Biochemist: The target is a Chloroflexota protein containing a pyridoxamine 5'-phosphate oxidase N-terminal domain: MISDKELQFIKDTPLYRLATATPDGRPHVVPMTTRMDGDAIVIGGLEFDKSYKRRLINKNEWVACVWDTNSEGIKGVEVRGKLSATGKLWDSSEYFILNPTKVFSWGIEEPATESFKAKMNFDLENRDHEPTRR

The starting design is a 79-residue minibinder: MKLSKGDKLHLAELAINTAKKQKNPDLLRKAEELFEQAKKDGPDAISNEEFLRRYKELVEIAARKDPTAAIILLADFHH

Here is the predicted structure of the unmutated complex.
């Protein structure tokens, strides 16, 4: 789902944003620092069990994450997906694995302008269908 | 605040990577020393209080060079 170049960008980007939501759709967005277990994206943090985002994850396991920068060119990766518990504990808090269901990137495989032009052309061609991500 | 060994290693690694990006050798040396302390177990393990004291010093050093470094190094403290 996530390409090698997209994954390397994620690994190299220390700051991202995690979006969670209540079951009725009220959003919550916070900064996070990137955690990896090999190629798996780990969602967790300091005193994670006590955080509001953790309580939202209990009620709605669907999240969105974005890694981006413009200091080294306009680049980013959006990952939407479902969190799953590993059954493993990281000392003091449970950590989750992000299972991607949709990925969109810009400035990674091609310049960002081409990424957005391709997205627009796809949406126009598939107006009556929900867009799908490769 | 409770910090696991994994939390300490993660934070120290963030500081190391920040120091490399800033080309800041004083920060790098201190961040690497903190990382080595965070690796220790048992009676030699660094306490949460001492780790946080040294980590705050690293944040101050990084922020003097580039204030946005503080955002990266402190992001996970948001609850």

Where do they meet?

Structural biologist: At a site that includes the target's V30 to R35, its loop residues L46, E47 and D91, and Y52 and K53 on a helix. The binder presents its first and fourth helices and both ends of its chain. All structures and outcomes here are computed, not measured.

Biochemist: The first candidate has K5L and D76F. K5's backbone hydrogen-bonds to target D91, while D76 bonds to target T33 and salt-bridges R35. Improvement or liability?

Structural biologist: A predicted liability, with no reliable placement on the target. Phenylalanine cannot reproduce aspartate's polar bonds, a plausible cause, though K5L may contribute.

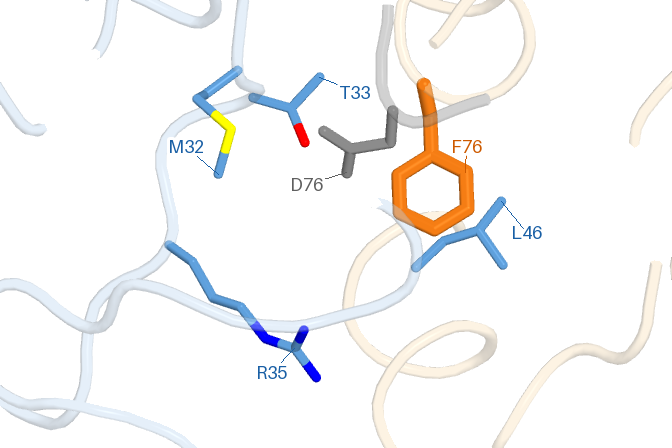
D76F beside target M32, T33, R35 and L46, with the old side chain gray, the new one orange and the target's residues blue. Dashes in these pictures mark polar contacts in a single prediction; the text goes by what most predictions agree on, which may be fewer bonds.

Biochemist: Next are L3S, H10N and H78N. On the target, L3 lies against L46, H10 bonds to T33 and leans on R35, and H78 contacts V30 and K53. Are these likely to hurt?

Structural biologist: Yes, predicted binding weakens and the pose becomes uncertain. All three side chains shrink, so lost packing may be responsible.

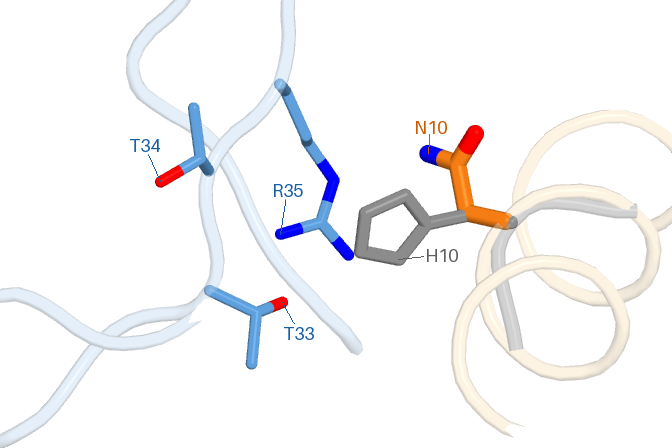
H10N near target T33, T34 and R35, with the variant laid onto the earlier design's pose.

Biochemist: What do N48S, I71T and H79D do to affinity? N48 has no stable contact, I71 grazes target L15, and H79 meets target E47 and Y52's backbone.

Structural biologist: They raise it in the model, making this the working design. S48 and T71 behave much as before, and D79 has no consistent partner, so the contacts don't explain the gain.

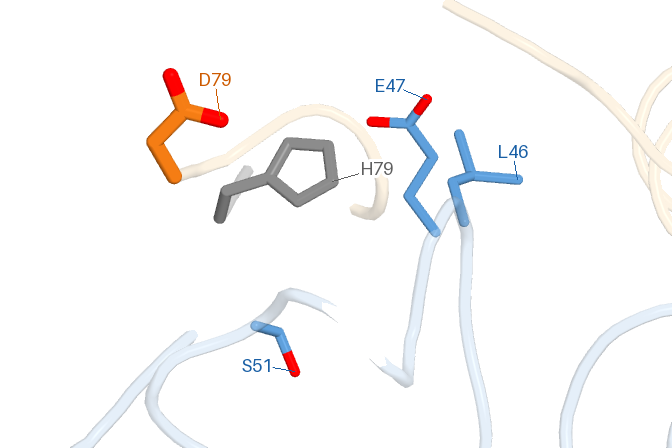
H79D with target L46, E47 and S51.

Biochemist: L3 rests on target L46, and I72, in the fourth helix, on target P14. Do L3R and I72L make the binder stick better?

Structural biologist: Yes, by prediction, and both are kept. L72 reaches target L15 as well as P14, perhaps because leucine branches farther from the backbone. R3 only brushes target D37 and W90, but the binder's first two residues release the target and its D7 gains a salt bridge to R35. Either change could be responsible.

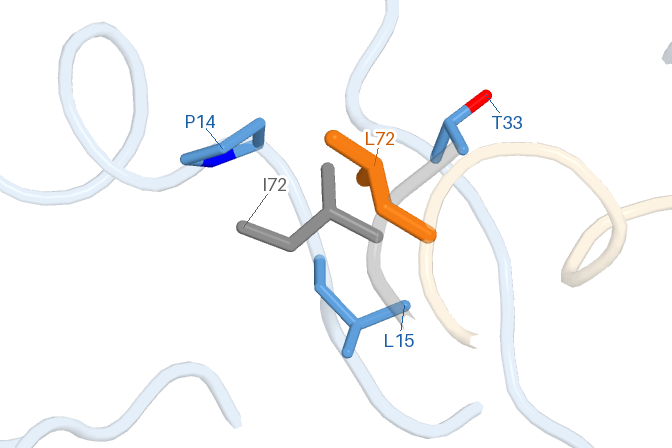
I72L with target P14, L15 and T33.

Biochemist: In the first helix, D7 now pairs with target R35 and bonds to L46's backbone, and K8 lies against target L46 and D91. How do D7Y and K8Y rank against the working design?

Structural biologist: The working design is predicted to bind far more strongly. Y7 still covers target R35, G45 and L46 but without the polar bonds, Y8 hardly reaches L46, and the binder's L11 and F51 lose it. Bulky rings seem a poor substitute for these charged residues.

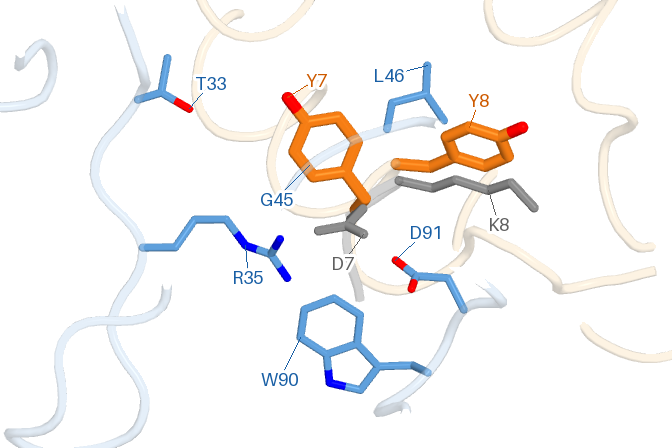
D7Y and K8Y amid target T33, R35, G45, L46, W90 and D91.

Biochemist: Take S48G, L72I and A75Q. On the target, S48 skims L46, L72 covers P14 and L15, and A75 sits on P31 and M32. Help or harm?

Structural biologist: Severe predicted harm, leaving no dependable pose. Glutamine may crowd alanine's spot, glycine can loosen a helix, and isoleucine may miss target L15.

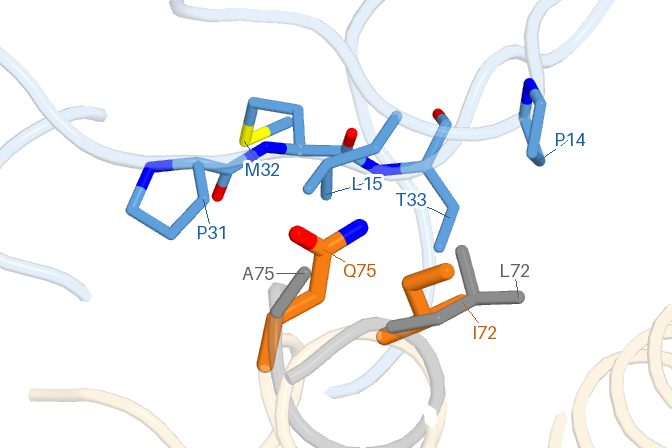
A75Q and L72I with target P14, L15, P31, M32 and T33.

Biochemist: Would G6P, L11M and A75M hurt? G6 lightly touches target D91, L11 packs against target L46, and A75 is still on P31 and M32.

Structural biologist: Yes, badly, in the prediction, and the binder finds no convincing position. A second long replacement for A75 suggests limited room there, although proline could also strain the loop before the first helix.

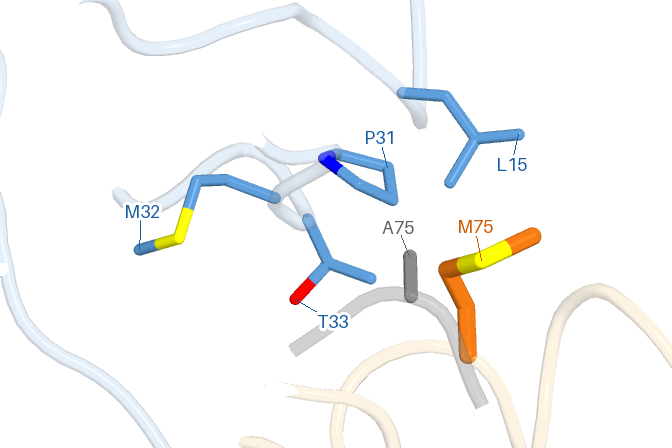
A75M with target L15, P31, M32 and T33.

Biochemist: F51, in the third helix, contacts target L46, and L72 contacts target P14 and L15. What happens to affinity with F51W and L72A?

Structural biologist: Computed affinity drops sharply, without a trustworthy pose. Alanine probably leaves that hydrophobic patch uncovered, and tryptophan may be too large beside L46.

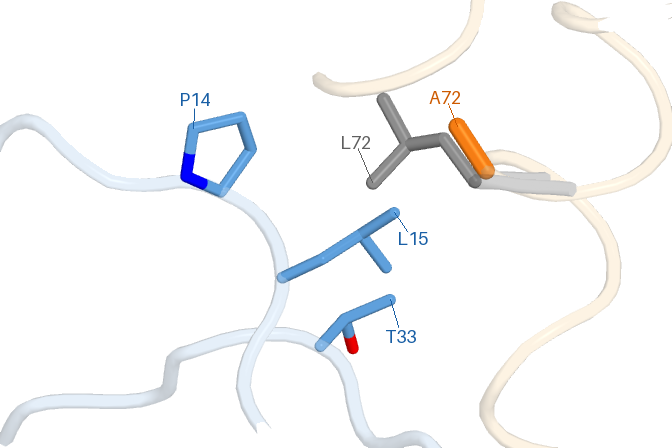
L72A with target P14, L15 and T33.

Biochemist: Do R3L, D26E and A70I strengthen binding? R3 brushes target D37 and W90, and the other two have no regular contact.

Structural biologist: No, predicted binding is worse. L3 returns to target L46, the pose shifts, and the binder's D7 loses its salt bridge to R35. E26 and I70 stay uninvolved. A hydrophobic residue at 3 may draw the binder into a poorer arrangement.

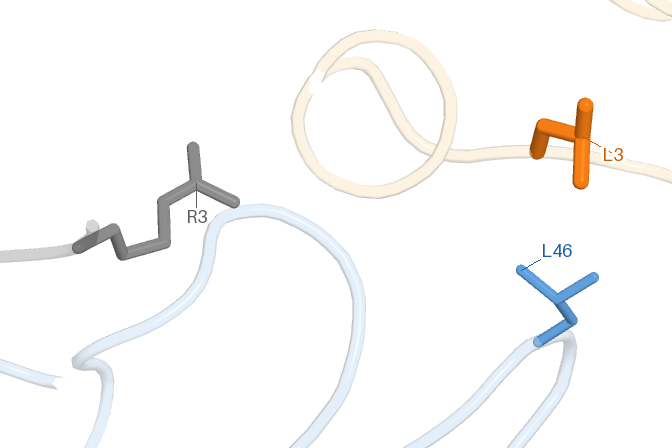
R3L near target L46, with the old binder laid onto the new pose.

Biochemist: Rank L14E with L72F against the working design. The binder's L14 lies on target T33, and L72 on target P14 and L15.

Structural biologist: The working design looks far stronger, and the candidate's placement is unreliable. Burying glutamate's charge would be costly, and phenylalanine may overfill leucine's space.

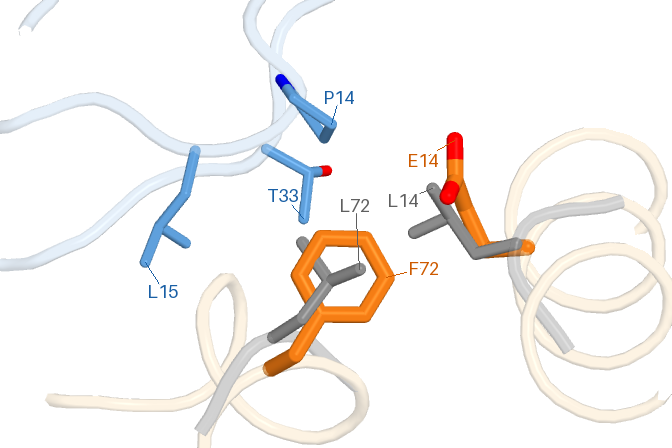
L72F and L14E with target P14, L15 and T33.

Biochemist: Are Q37L and H78R an asset or a liability? Q37 has no lasting target contact. H78 touches target P31 and bonds through its backbone to K53.

Structural biologist: A predicted asset, so they join the working design. R78 retains both contacts and L37 makes none. Elsewhere, the binder's S4 bonds to target D37 and its D41 meets W90. Leucine might stabilize the second helix, but neither change is isolated.

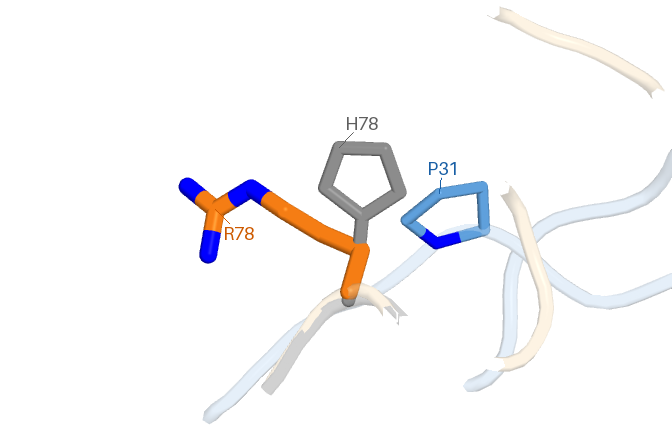
H78R beside target P31.

Biochemist: Are L11Y and D76Q likely to damage the interaction? L11 contacts target L46, and D76 ties together target T33, R35 and K53.

Structural biologist: Yes, heavily, according to the model, which settles on no clear pose. Glutamine can hydrogen-bond but, like phenylalanine earlier, lacks the charge to pair with R35. Tyrosine may also crowd L46.

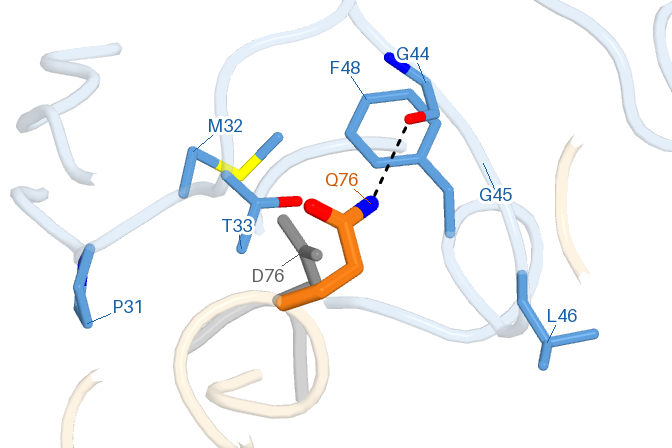
D76Q with target P31, M32, T33, G44, G45, L46 and F48.

Biochemist: How do L72I and R78Y affect affinity? L72 spans target P14 and L15, while R78 contacts target P31 and K53.

Structural biologist: Predicted affinity falls. Y78 keeps those contacts and adds target V30, but I72 loses L15, and the binder's A75 loses M32. That fits a preference for leucine at 72, without clearing tyrosine.

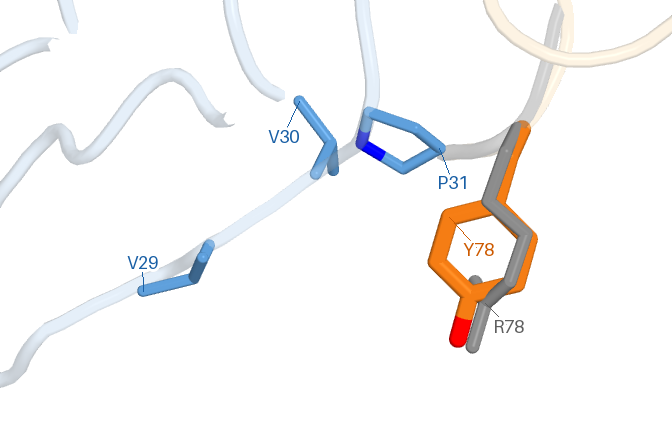
R78Y with target V29, V30 and P31.

Biochemist: Do S4G, F77W and D79H improve the grip? S4 bonds to target D37 and W90, and F77 rests on target E47. By now D79 bonds to target H28 and the backbone of Y52 and K53.

Structural biologist: No, the predicted grip is much weaker. W77 gains a hydrogen bond to E47, but G4 and H79 keep only glancing contacts. Aspartate may suit the backbone amides of Y52 and K53 in a way histidine cannot.

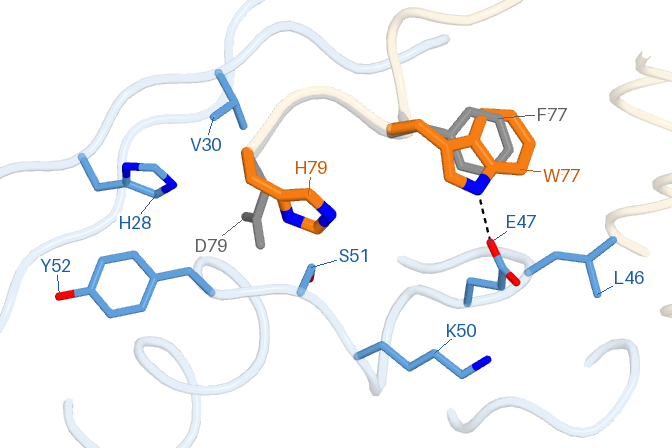
D79H and F77W with target H28, V30, L46, E47, K50, S51 and Y52.

Biochemist: K5 grazes target L89 and W90, and the binder's D41 lies against W90. Which is stronger, the working design or a candidate with K5R and D41G?

Structural biologist: The working design, by prediction. Neither new residue holds a contact, and the binder's S4 loses target D37. Glycine removes the side chain that met W90 and may loosen its loop.

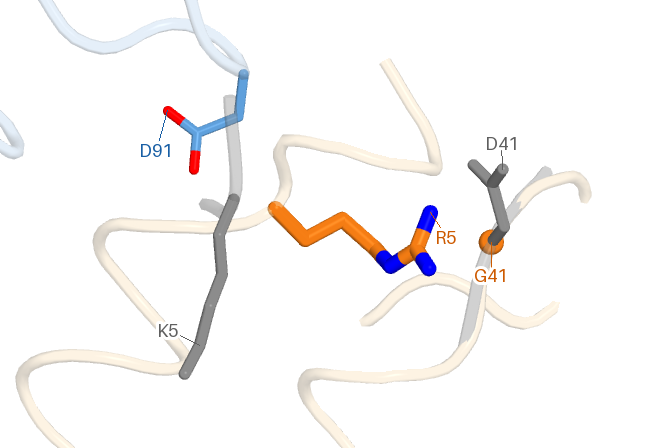
K5R and D41G with target D91, the old binder laid onto the new pose.

Biochemist: Do R3H, D7A and L52V help or hinder? On the target, R3 now bonds to W90's backbone, D7 pairs with R35, and L52 touches L46 and E47.

Structural biologist: They hinder predicted binding. H3 only skims target D37 and K88, V52 loses E47, and A7 keeps its packing but forfeits the salt bridge and the bond to L46's backbone. As with tyrosine, the missing carboxylate at 7 is a likely contributor.

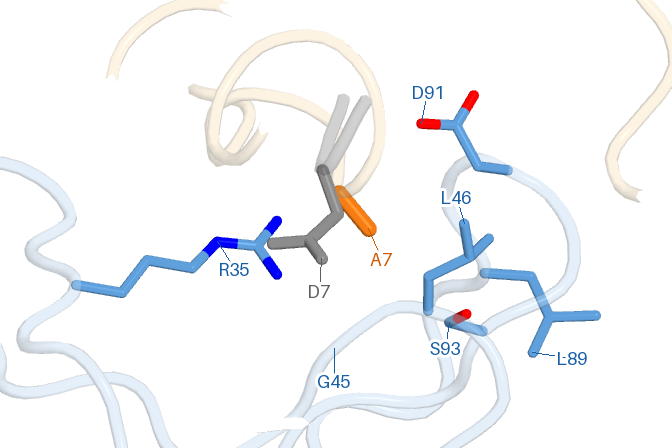
D7A with target R35, G45, L46, L89, D91 and S93.

Biochemist: Should R3F and D79M weaken things? R3 engages target W90, and D79 engages target H28 and S51 through K53.

Structural biologist: Yes, predicted binding is far weaker. F3 moves onto target L46 and the pose shifts, echoing leucine there. M79 keeps a backbone bond with Y52 but loses H28 and K53. Both ends of the binder appear to prefer their charged residues.

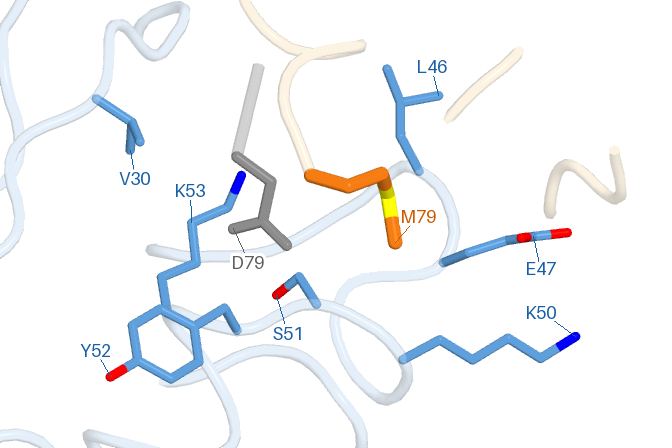
D79M with target V30, L46, E47, K50, S51, Y52 and K53.

Biochemist: K40 just reaches target W90, and F77 lies on target E47. What do K40M and F77Q do to affinity?

Structural biologist: They lower it greatly in the model, and no pose is dependable. Such modest contacts don't readily explain that, though F77 might also support the binder's own fold.

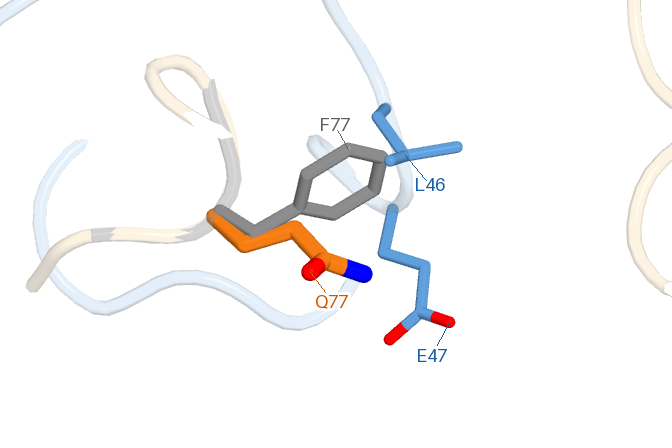
F77Q with target L46 and E47.

Biochemist: Does the binder hold better with K2H, K5R and A70E? K2 and A70 have no persistent contact, and K5 grazes target L89 and W90.

Structural biologist: Yes, predicted binding improves, and all three are kept. H2 and E70 make no steady contact, R5 brushes W90, and the binder's S4 loses target D37, so the contacts offer no explanation. K5R being tolerated here casts suspicion on D41G in the earlier pairing.

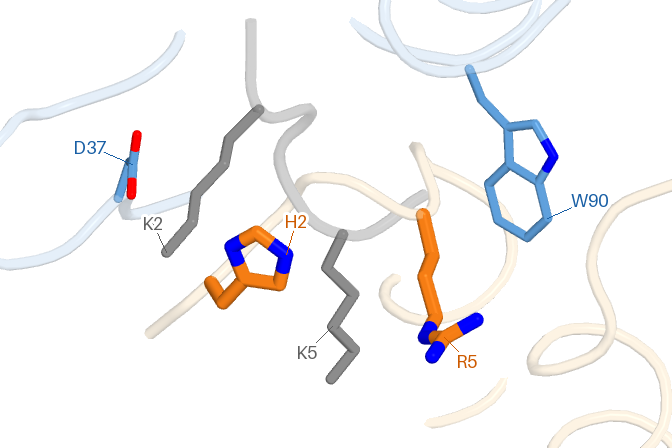
K5R and K2H with target D37 and W90.

Biochemist: Which design is best overall?

Structural biologist: That last one, carrying K2H, L3R, K5R, Q37L, N48S, A70E, I71T, I72L, H78R and H79D. It has a confidently modelled interface and is predicted to bind far better than the start: MHRSRGDKLHLAELAINTAKKQKNPDLLRKAEELFELAKKDGPDAISSEEFLRRYKELVEIAARKDPTAETLLLADFRD

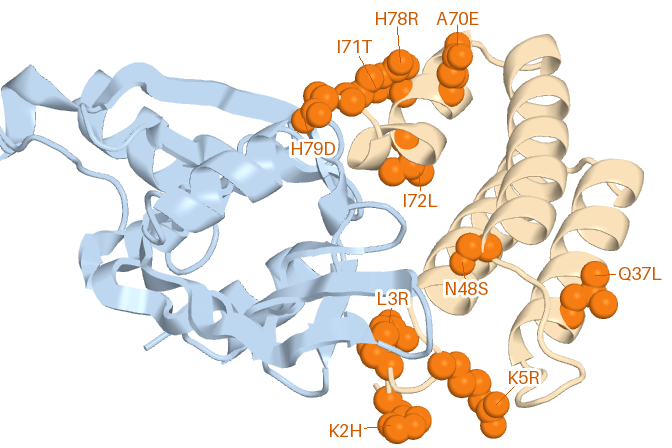
The final complex, with the target pale blue, the binder pale orange and side chains that differ from the start as orange spheres.

Biochemist: So what does this target want from a binder?

Structural biologist: The predictions favor aspartates at 7 and 76, both pairing with target R35, with D76 and H10 bonding to target T33. They favor hydrophobic cover too: L11, F51 and L52 around target L46, L14 on T33, L72 across P14 and L15, and a small A75 against P31 and M32. At the ends, R3 bonds to target M36's backbone, R78 rests on P31, and D79 engages the backbone of Y52 and K53.

They disfavor removing those carboxylates, enlarging 11 or 75, replacing leucine at 72, or putting a hydrophobic residue at 3. Because the changes came in groups, each preference remains an inference.